The target is a DUF5348 domain-containing protein from Bacillales.

Target sequence: MKRGILVYNHDELEWRVWIGQQAYWIAQGYHFELRIQNRYFKAFLEKDLDWFITLDQDVKFILHPNEIYKVRINIQDYIRLDAPF

Starting binder sequence: SLAERQLKELLRSVVRKARQGETFSPSLIELIAEKLREAAEEALRDPDRMAAAAFEDDGEPYKLNVWDDGEGNVRFAVIDASGRIILSGAAPN

In silico complex, binder last:
């Protein structure tokens, strides 16, 4: 897995994962790991009224667009934003 | 802290200059990266060897990413509200 940050795109109202200077597209139902302190938890992205993640099957965690979250992803499961069509 | 506040004020002035379409000399980019490295000492000690911060300038949100490139440099990128990199650079560790 590659380590990066989960960052909100305020113009498109969507989250992105950045690994260095490379952005990756993420949508509802995409799986990643969220870092809390020094530990990673399995998570997936959802949207109802707000953006949130579900941690370890049961715990819902509301994402705040002005916060930055440390994550890790399997990049082969993700679409690079600057990739050719 | 005072150091965090001074870093955010530096980043706001950098963002304002970049928004005005001004170019940055290589020596100025290296100075910015050195100042970011000093303030991001926590990032270099981090197990993931990265740090991030959010800041605002004139109500516009920005994100900073700082990471070790594994090639002897600390790199940074400033990302605007639209997800564009408005400034990036590197400095030796």
């Amino acid at each position: 897995m590659k380590r990066g940050i989960l960052v909100y795109n305020h113009d498109e109202l969507e989250w992105r994962v950045w690994i260095g200077q490379q952005a990756y597209w993420i949508a509802q139902g995409y799986h990643f790991e969220l870092r809390i302190q020094n530990r990673y938890f399995k998570a997936f992205l959802e949207k109802d009224l707000d953006w949130f993640i579900t941690l370890d099957q049961d715990v819902k965690f509301i994402l705040h667009p002005n916060e930055i979250y440390k994550v890790r992803i399997n990049i082969q499961d993700y679409i690079r934003l600057d990739a050719p069509f | 802290s005072l150091a965090e506040r001074q870093l955010k004020e530096l980043l706001r002035s950098v963002v304002r200059k970049a928004r005005q379409g001004e170019t940055f000399s290589p020596s100025l980019i290296e100075l910015i990266a050195e100042k970011l490295r000093e303030a991001a000492e926590e990032a270099l000690r981090d197990p993931d060897r990265m740090a991030a911060a959010a800041f605002e300038d004139d109500g516009e949100p920005y994100k900073l990413n700082v990471w070790d490139d594994g090639e002897g440099n600390v790199r940074f990128a400033v990302i605007d509200a639209s997800g564009r990199i408005i400034l990036s650079g590197a400095a030796p560790n």

All structures and outcomes here are computed, so each verdict reflects a prediction about the interface and not a measured affinity.

## Variant 1: position 63

The substitution Lys63→Trp, in the binder's second strand, greatly strengthens the modelled interaction. Lysine lies against the target's Val7 and Ile68 and hydrogen-bonds to His10. Tryptophan keeps those neighbours, trades the His10 bond for packing, reaches Asn66, and hydrogen-bonds to the target backbone at Asn66 and Glu67. Its broad ring probably covers this partly nonpolar patch better than a flexible, charged chain does. This variant becomes the parent.

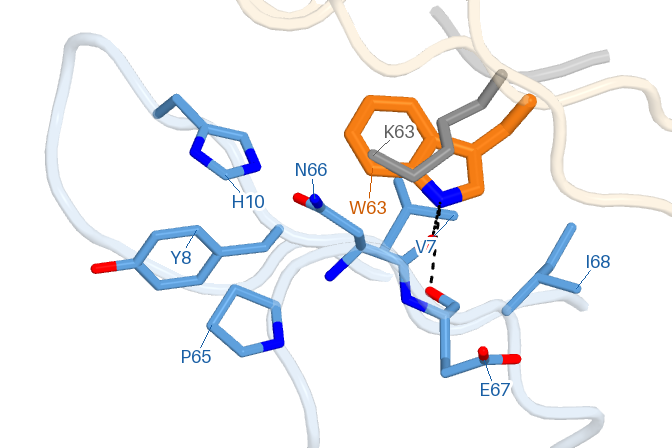
Lys63→Trp, with the old side chain in gray, the new one in orange, and target residues including Val7, His10, Asn66 and Ile68 in blue. Dashes in these pictures mark polar contacts in a single prediction; the description keeps to bonds found in a majority of the models.

## Variant 2: positions 54 and 61

With Ala54→Ser and Pro61→Ala, the binder is predicted to bind far more weakly than the parent. Ala54, in the first strand, rests on target Ile68, while Pro61, in the second, meets target His10 and Asn66. Both replacements only graze the target, and binder Trp63 loses its bond to the Asn66 backbone. Looser packing around the tryptophan is a plausible cause, though the two substitutions cannot be separated.

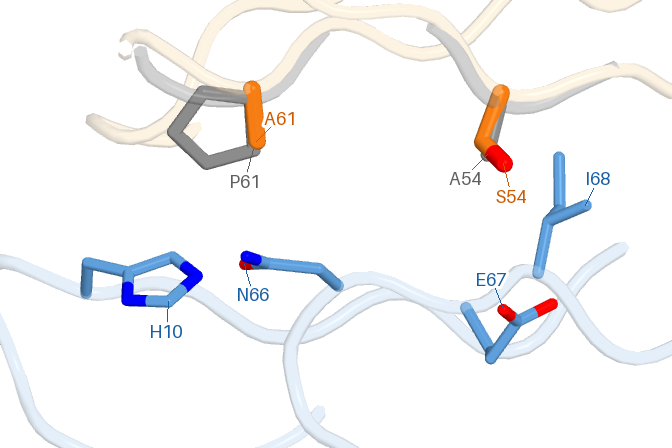
Ala54→Ser and Pro61→Ala beside target His10, Asn66, Glu67 and Ile68.

## Variant 3: positions 54 and 79

Combining Ala54→His with Ile79→Phe gives a much poorer predicted binder. In the parent, Ala54 touches target Ile68, and Ile79, in the third strand, lies against target Trp18. The variant has no reliably modelled position on the target. Either larger side chain might crowd a close fit.

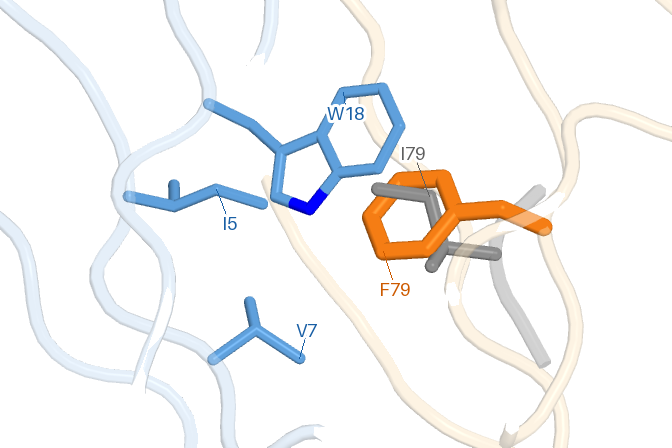
Ile79→Phe with target Ile5, Val7 and Trp18.

## Variant 4: positions 45 and 63

The predicted effect of Arg45→Glu together with Trp63→Lys is strongly negative. Arg45, in the binder's second helix, has no stable target contact, whereas Trp63 spans the patch from target Val7 to Ile68. No dependable complex emerges. Given variant 1, losing the tryptophan is the likely cause, although the charge reversal may contribute.

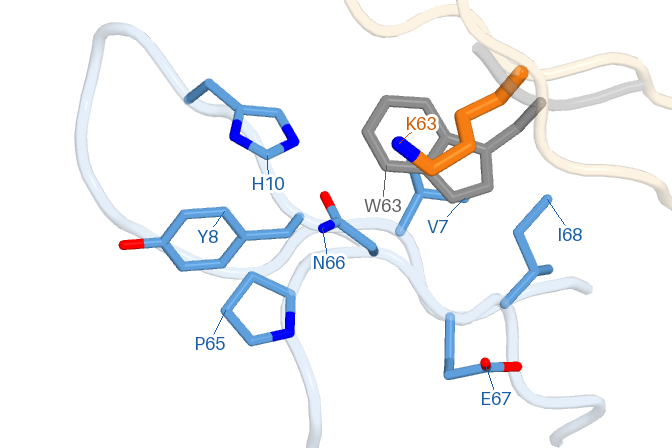
Trp63→Lys among target residues including Val7, His10, Asn66 and Ile68.

## Variant 5: positions 48 and 85

A variant carrying the loop substitutions Asp48→Lys and Ile85→Arg underperforms badly in silico. Binder Asp48 forms salt bridges with target Arg3 and Arg35 and a hydrogen bond to Tyr40, while binder Ile85 sits against target Trp18 and Gln21. The new arrangement is uncertain, but lysine would be expected to repel the arginines, and Arg85 would put a charge where a nonpolar side chain fitted.

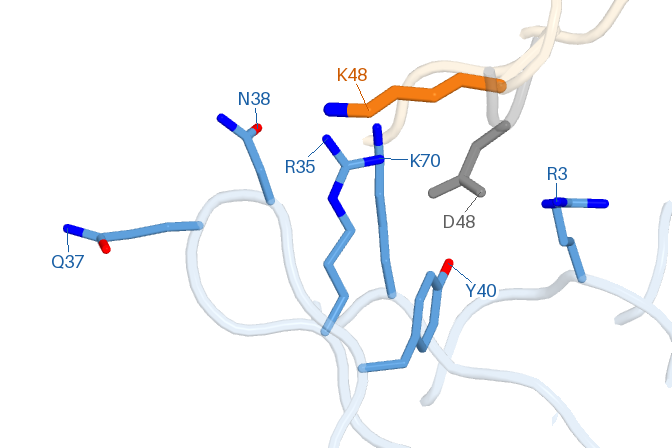
Asp48→Lys, laid onto the parent's pose, near target Arg3, Arg35, Tyr40 and Lys70.

## Variant 6: positions 65 and 83

Asn65→Val and Gly83→Leu together make the modelled interaction much weaker. In the parent, second-strand Asn65 contacts target Ile5, and loop residue Gly83 brushes target Asn9 and Trp18. The variant cannot be placed with confidence, leaving the cause open. Valine removes a polar amide, and leucine may strain a loop that relies on glycine's flexibility.

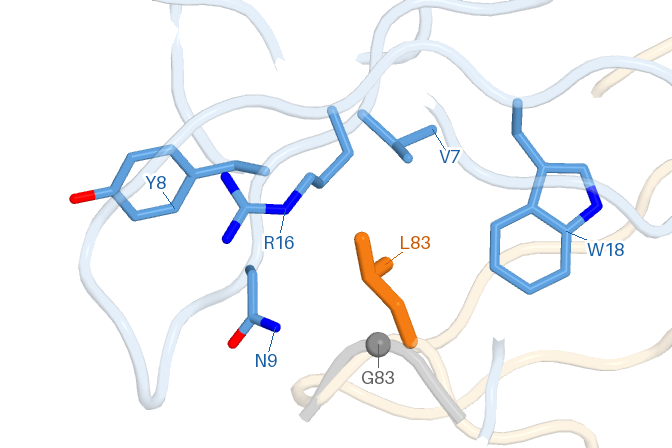
Gly83→Leu near target residues including Asn9, Arg16 and Trp18.

## Variant 7: position 64

On its own, Leu64→Tyr yields a far poorer predicted binder. Either residue at this second-strand position makes only glancing contact with target Ile68. However, binder Ala54 loses its packing against Ile68, and Trp63 its bond to the backbone of target Asn66. The effect appears indirect, perhaps because the larger ring shifts the binder's strands.

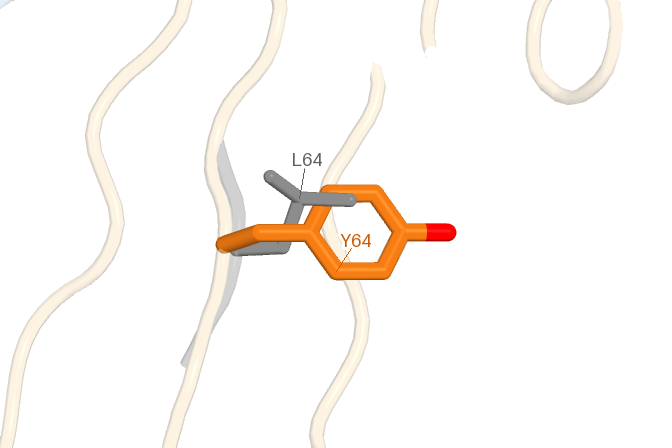
Leu64→Tyr, with no target residue close enough to be drawn.

## Variant 8: positions 54 and 81

Introducing Ala54→Glu and Ala81→Asp has a large negative predicted effect. The parent's Ala54 meets target Ile68, and its loop residue Ala81 lies against target His10, with a hydrogen bond joining their backbones. The model gives no trustworthy placement for the variant. Such close quarters may leave little room for a carboxylate and the water it needs.

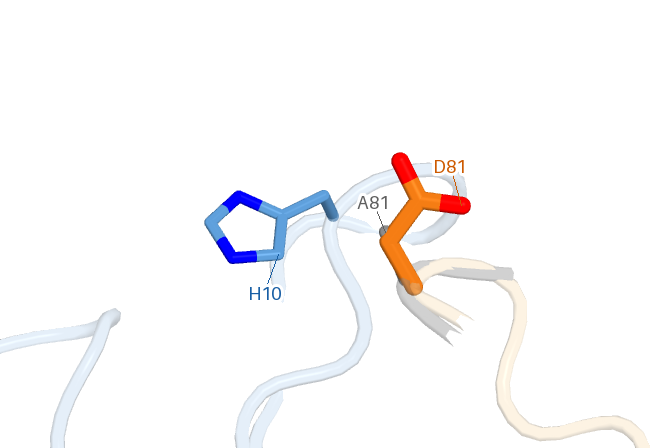
Ala81→Asp next to target His10.

## Variant 9: positions 48 and 88

The pair Asp48→Asn and Ser88→Thr underperforms the parent by a wide margin in silico. Asparagine retains the hydrogen bond to target Tyr40 but, being neutral, gives up the salt bridges to Arg3 and Arg35. In the fourth strand, threonine loses serine's hydrogen bond to target Gln21. The result is consistent with a need for negative charge at position 48, without isolating it.

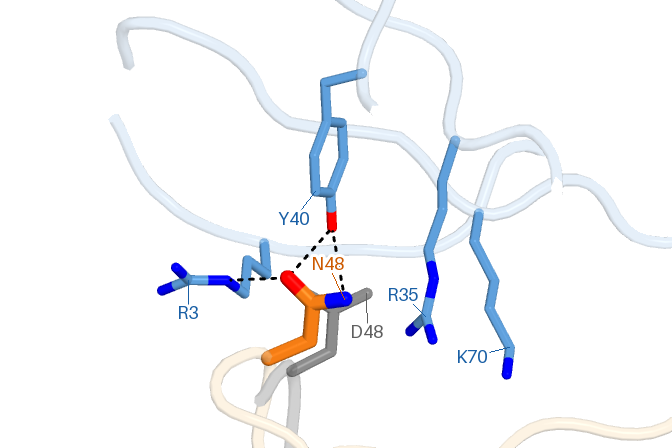
Asp48→Asn with target Arg3, Arg35, Tyr40 and Lys70.

## Variant 10: position 67

After Trp67→Leu, the design is predicted to bind much more weakly. This second-strand tryptophan lies over target Gly20 and Gln21, and with leucine the complex is no longer confidently modelled. Glycine leaves its backbone exposed, a surface that a flat ring probably covers better than a shorter, branched side chain.

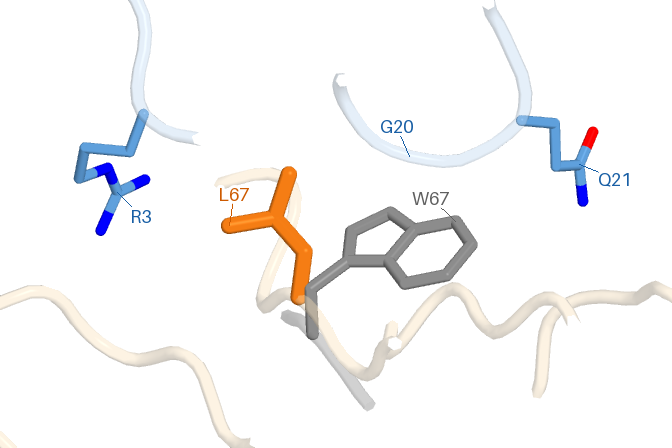
Trp67→Leu facing target Arg3, Gly20 and Gln21.

## Variant 11: positions 54 and 67

The modelled interaction weakens sharply with Ala54→Leu and Trp67→Asn. The original residues contact target Ile68 and the Gly20–Gln21 loop, respectively, and their replacements cannot be located reliably. As in variant 10, removing the aromatic ring may be enough, so the cost of leucine at position 54 is unknown.

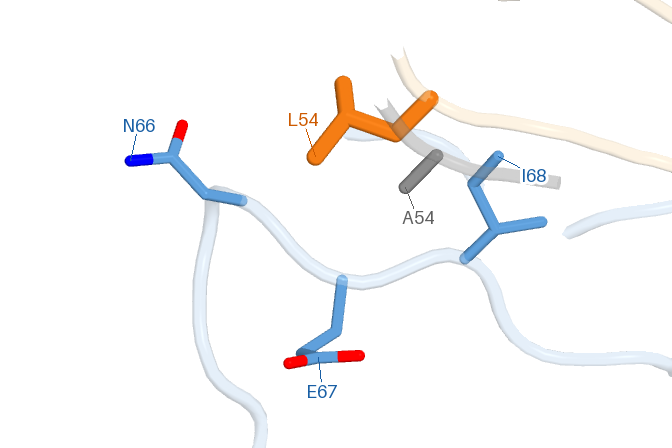
Ala54→Leu beside target Asn66, Glu67 and Ile68.

## Variant 12: position 54

Ala54→Arg alone produces a much poorer predicted binder. Arginine leaves target Ile68 to touch and hydrogen-bond with Asn66, while binder Pro61 and Trp63 both lose their hold on that residue. The long side chain seems to displace more useful interactions. A new hydrogen bond must be weighed against what it costs its neighbours.

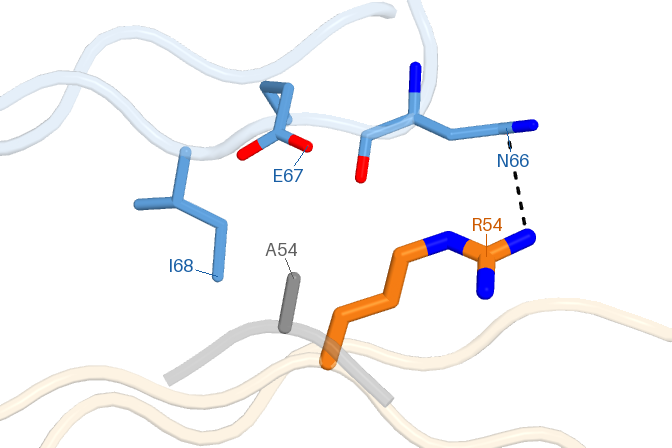
Ala54→Arg with target Asn66, Glu67 and Ile68.

## Variant 13: position 65

The predicted effect of Asn65→Phe is negative. Asparagine contacts target Ile5, and phenylalanine extends this to Gly4, Trp18 and Gly20. Meanwhile, binder Met50 loses contact with target Ile5, and binder Ala54 with Ile68. The ring may gain its wider footprint by unseating the first strand.

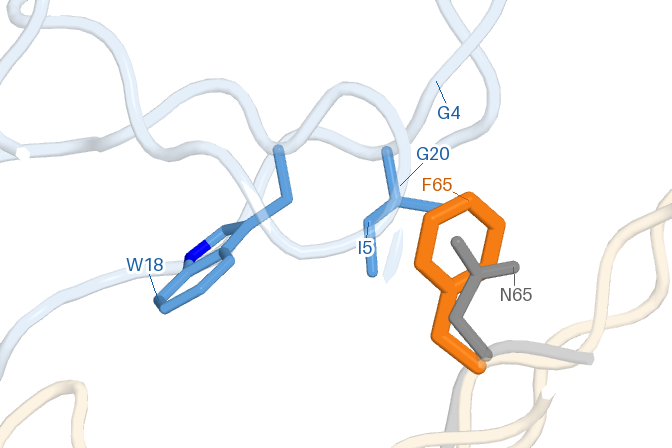
Asn65→Phe among target Gly4, Ile5, Trp18 and Gly20.

## Variant 14: positions 12 and 75

With Arg12→Ala in the first helix and Arg75→His in the third strand, the binder outperforms the parent in silico. Neither position contacts the target consistently before or after, so the contacts do not explain the gain. Reduced positive charge is one possibility. Both substitutions join Trp63 in the new parent.

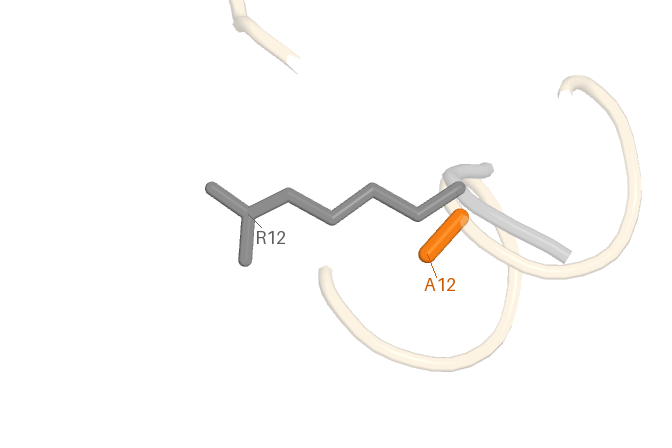
Arg12→Ala, with no target residue near enough to appear.

## Variant 15: positions 42 and 77

Adding Glu42→Arg and Ala77→Asp gives a design predicted to bind more tightly. Position 42, in the second helix, has no lasting target contact in either form. In the third strand, aspartate touches and hydrogen-bonds to target Gln21, which alanine does not engage. Pairing a carboxylate with glutamine's amide is a reasonable explanation, although Arg42 may also contribute. Both substitutions carry forward into the parent.

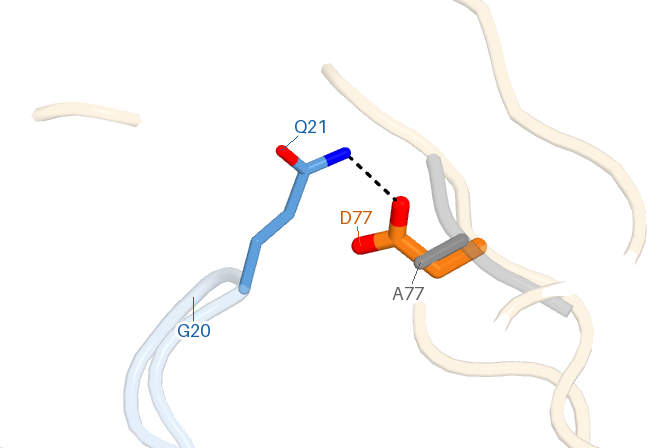
Ala77→Asp near target Gly20 and Gln21.

## Variant 16: positions 63 and 77

The reversions Trp63→Lys and Asp77→Ala leave the modelled interaction far weaker. Lysine still touches target Val7 and Ile68 and bonds to His10 and the Tyr8 backbone, but the bonds to the Asn66 and Glu67 backbone disappear. Alanine loses target Gln21. Lysine's polar contacts apparently cannot make up for the combined losses.

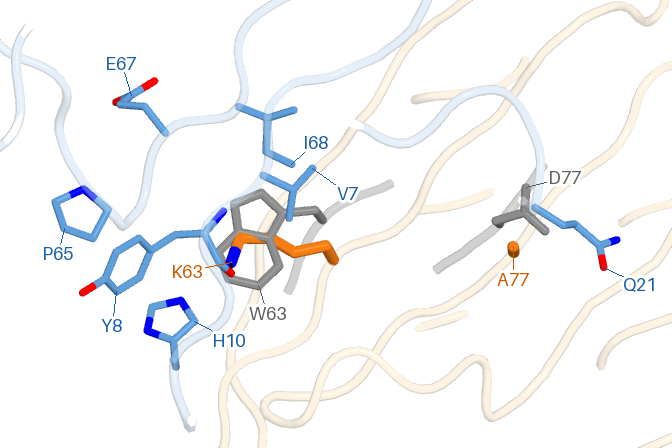
Trp63→Lys and Asp77→Ala with target residues including Val7, His10, Gln21 and Ile68.

## Variant 17: positions 65 and 81

Asn65→Phe combined with Ala81→Thr underperforms heavily in silico. Phenylalanine adds target Gly4 to the existing Ile5 contact. Threonine preserves the backbone bond to target His10 but loses alanine's packing there, and binder Pro61 and Trp63 no longer rest against target Asn66. Added bulk at either site may disturb the fit.

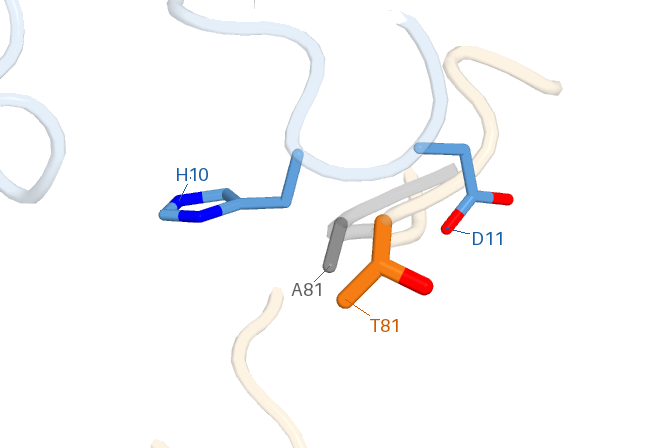
Ala81→Thr beside target His10 and Asp11.

## The resulting design

The best predicted binder is variant 15, which far outperforms the starting design in silico and has a confidently modelled interface. It carries Arg12→Ala, Glu42→Arg, Lys63→Trp, Arg75→His and Ala77→Asp.

Final binder sequence: SLAERQLKELLASVVRKARQGETFSPSLIELIAEKLREAAERALRDPDRMAAAAFEDDGEPYWLNVWDDGEGNVHFDVIDASGRIILSGAAPN

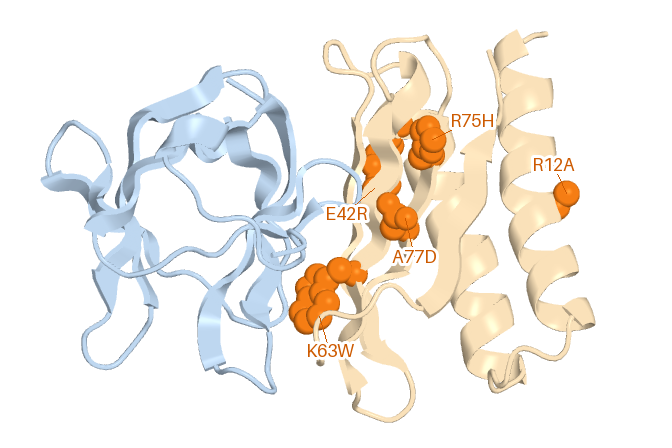
The final complex, with the target in pale blue, the binder in pale orange, and side chains that differ from the start as orange spheres.

The predictions favor tryptophan at two positions in the binder's second strand. Trp63 covers target Val7, His10 and Ile68 and bonds to the Asn66–Glu67 backbone, while Trp67 lies over target Gly20. Each is supported by a single substitution. Evidence from paired substitutions also favors aspartate at position 48, facing target Arg3 and Arg35, and at position 77, facing Gln21. The binder's nonpolar Ile79 and Ile85 remain against target Trp18, though their individual importance is untested.

Around these contacts, the predictions favor keeping the binder's compact Ala54, Pro61, Asn65, Ala81 and Gly83. They most directly disfavor arginine at 54, tyrosine at 64 and phenylalanine at 65, and paired changes caution against removing the negative charge at 48. Extra bulk appears best avoided wherever it disturbs the packing against target Asn66 and Ile68, even when it brings new contacts of its own.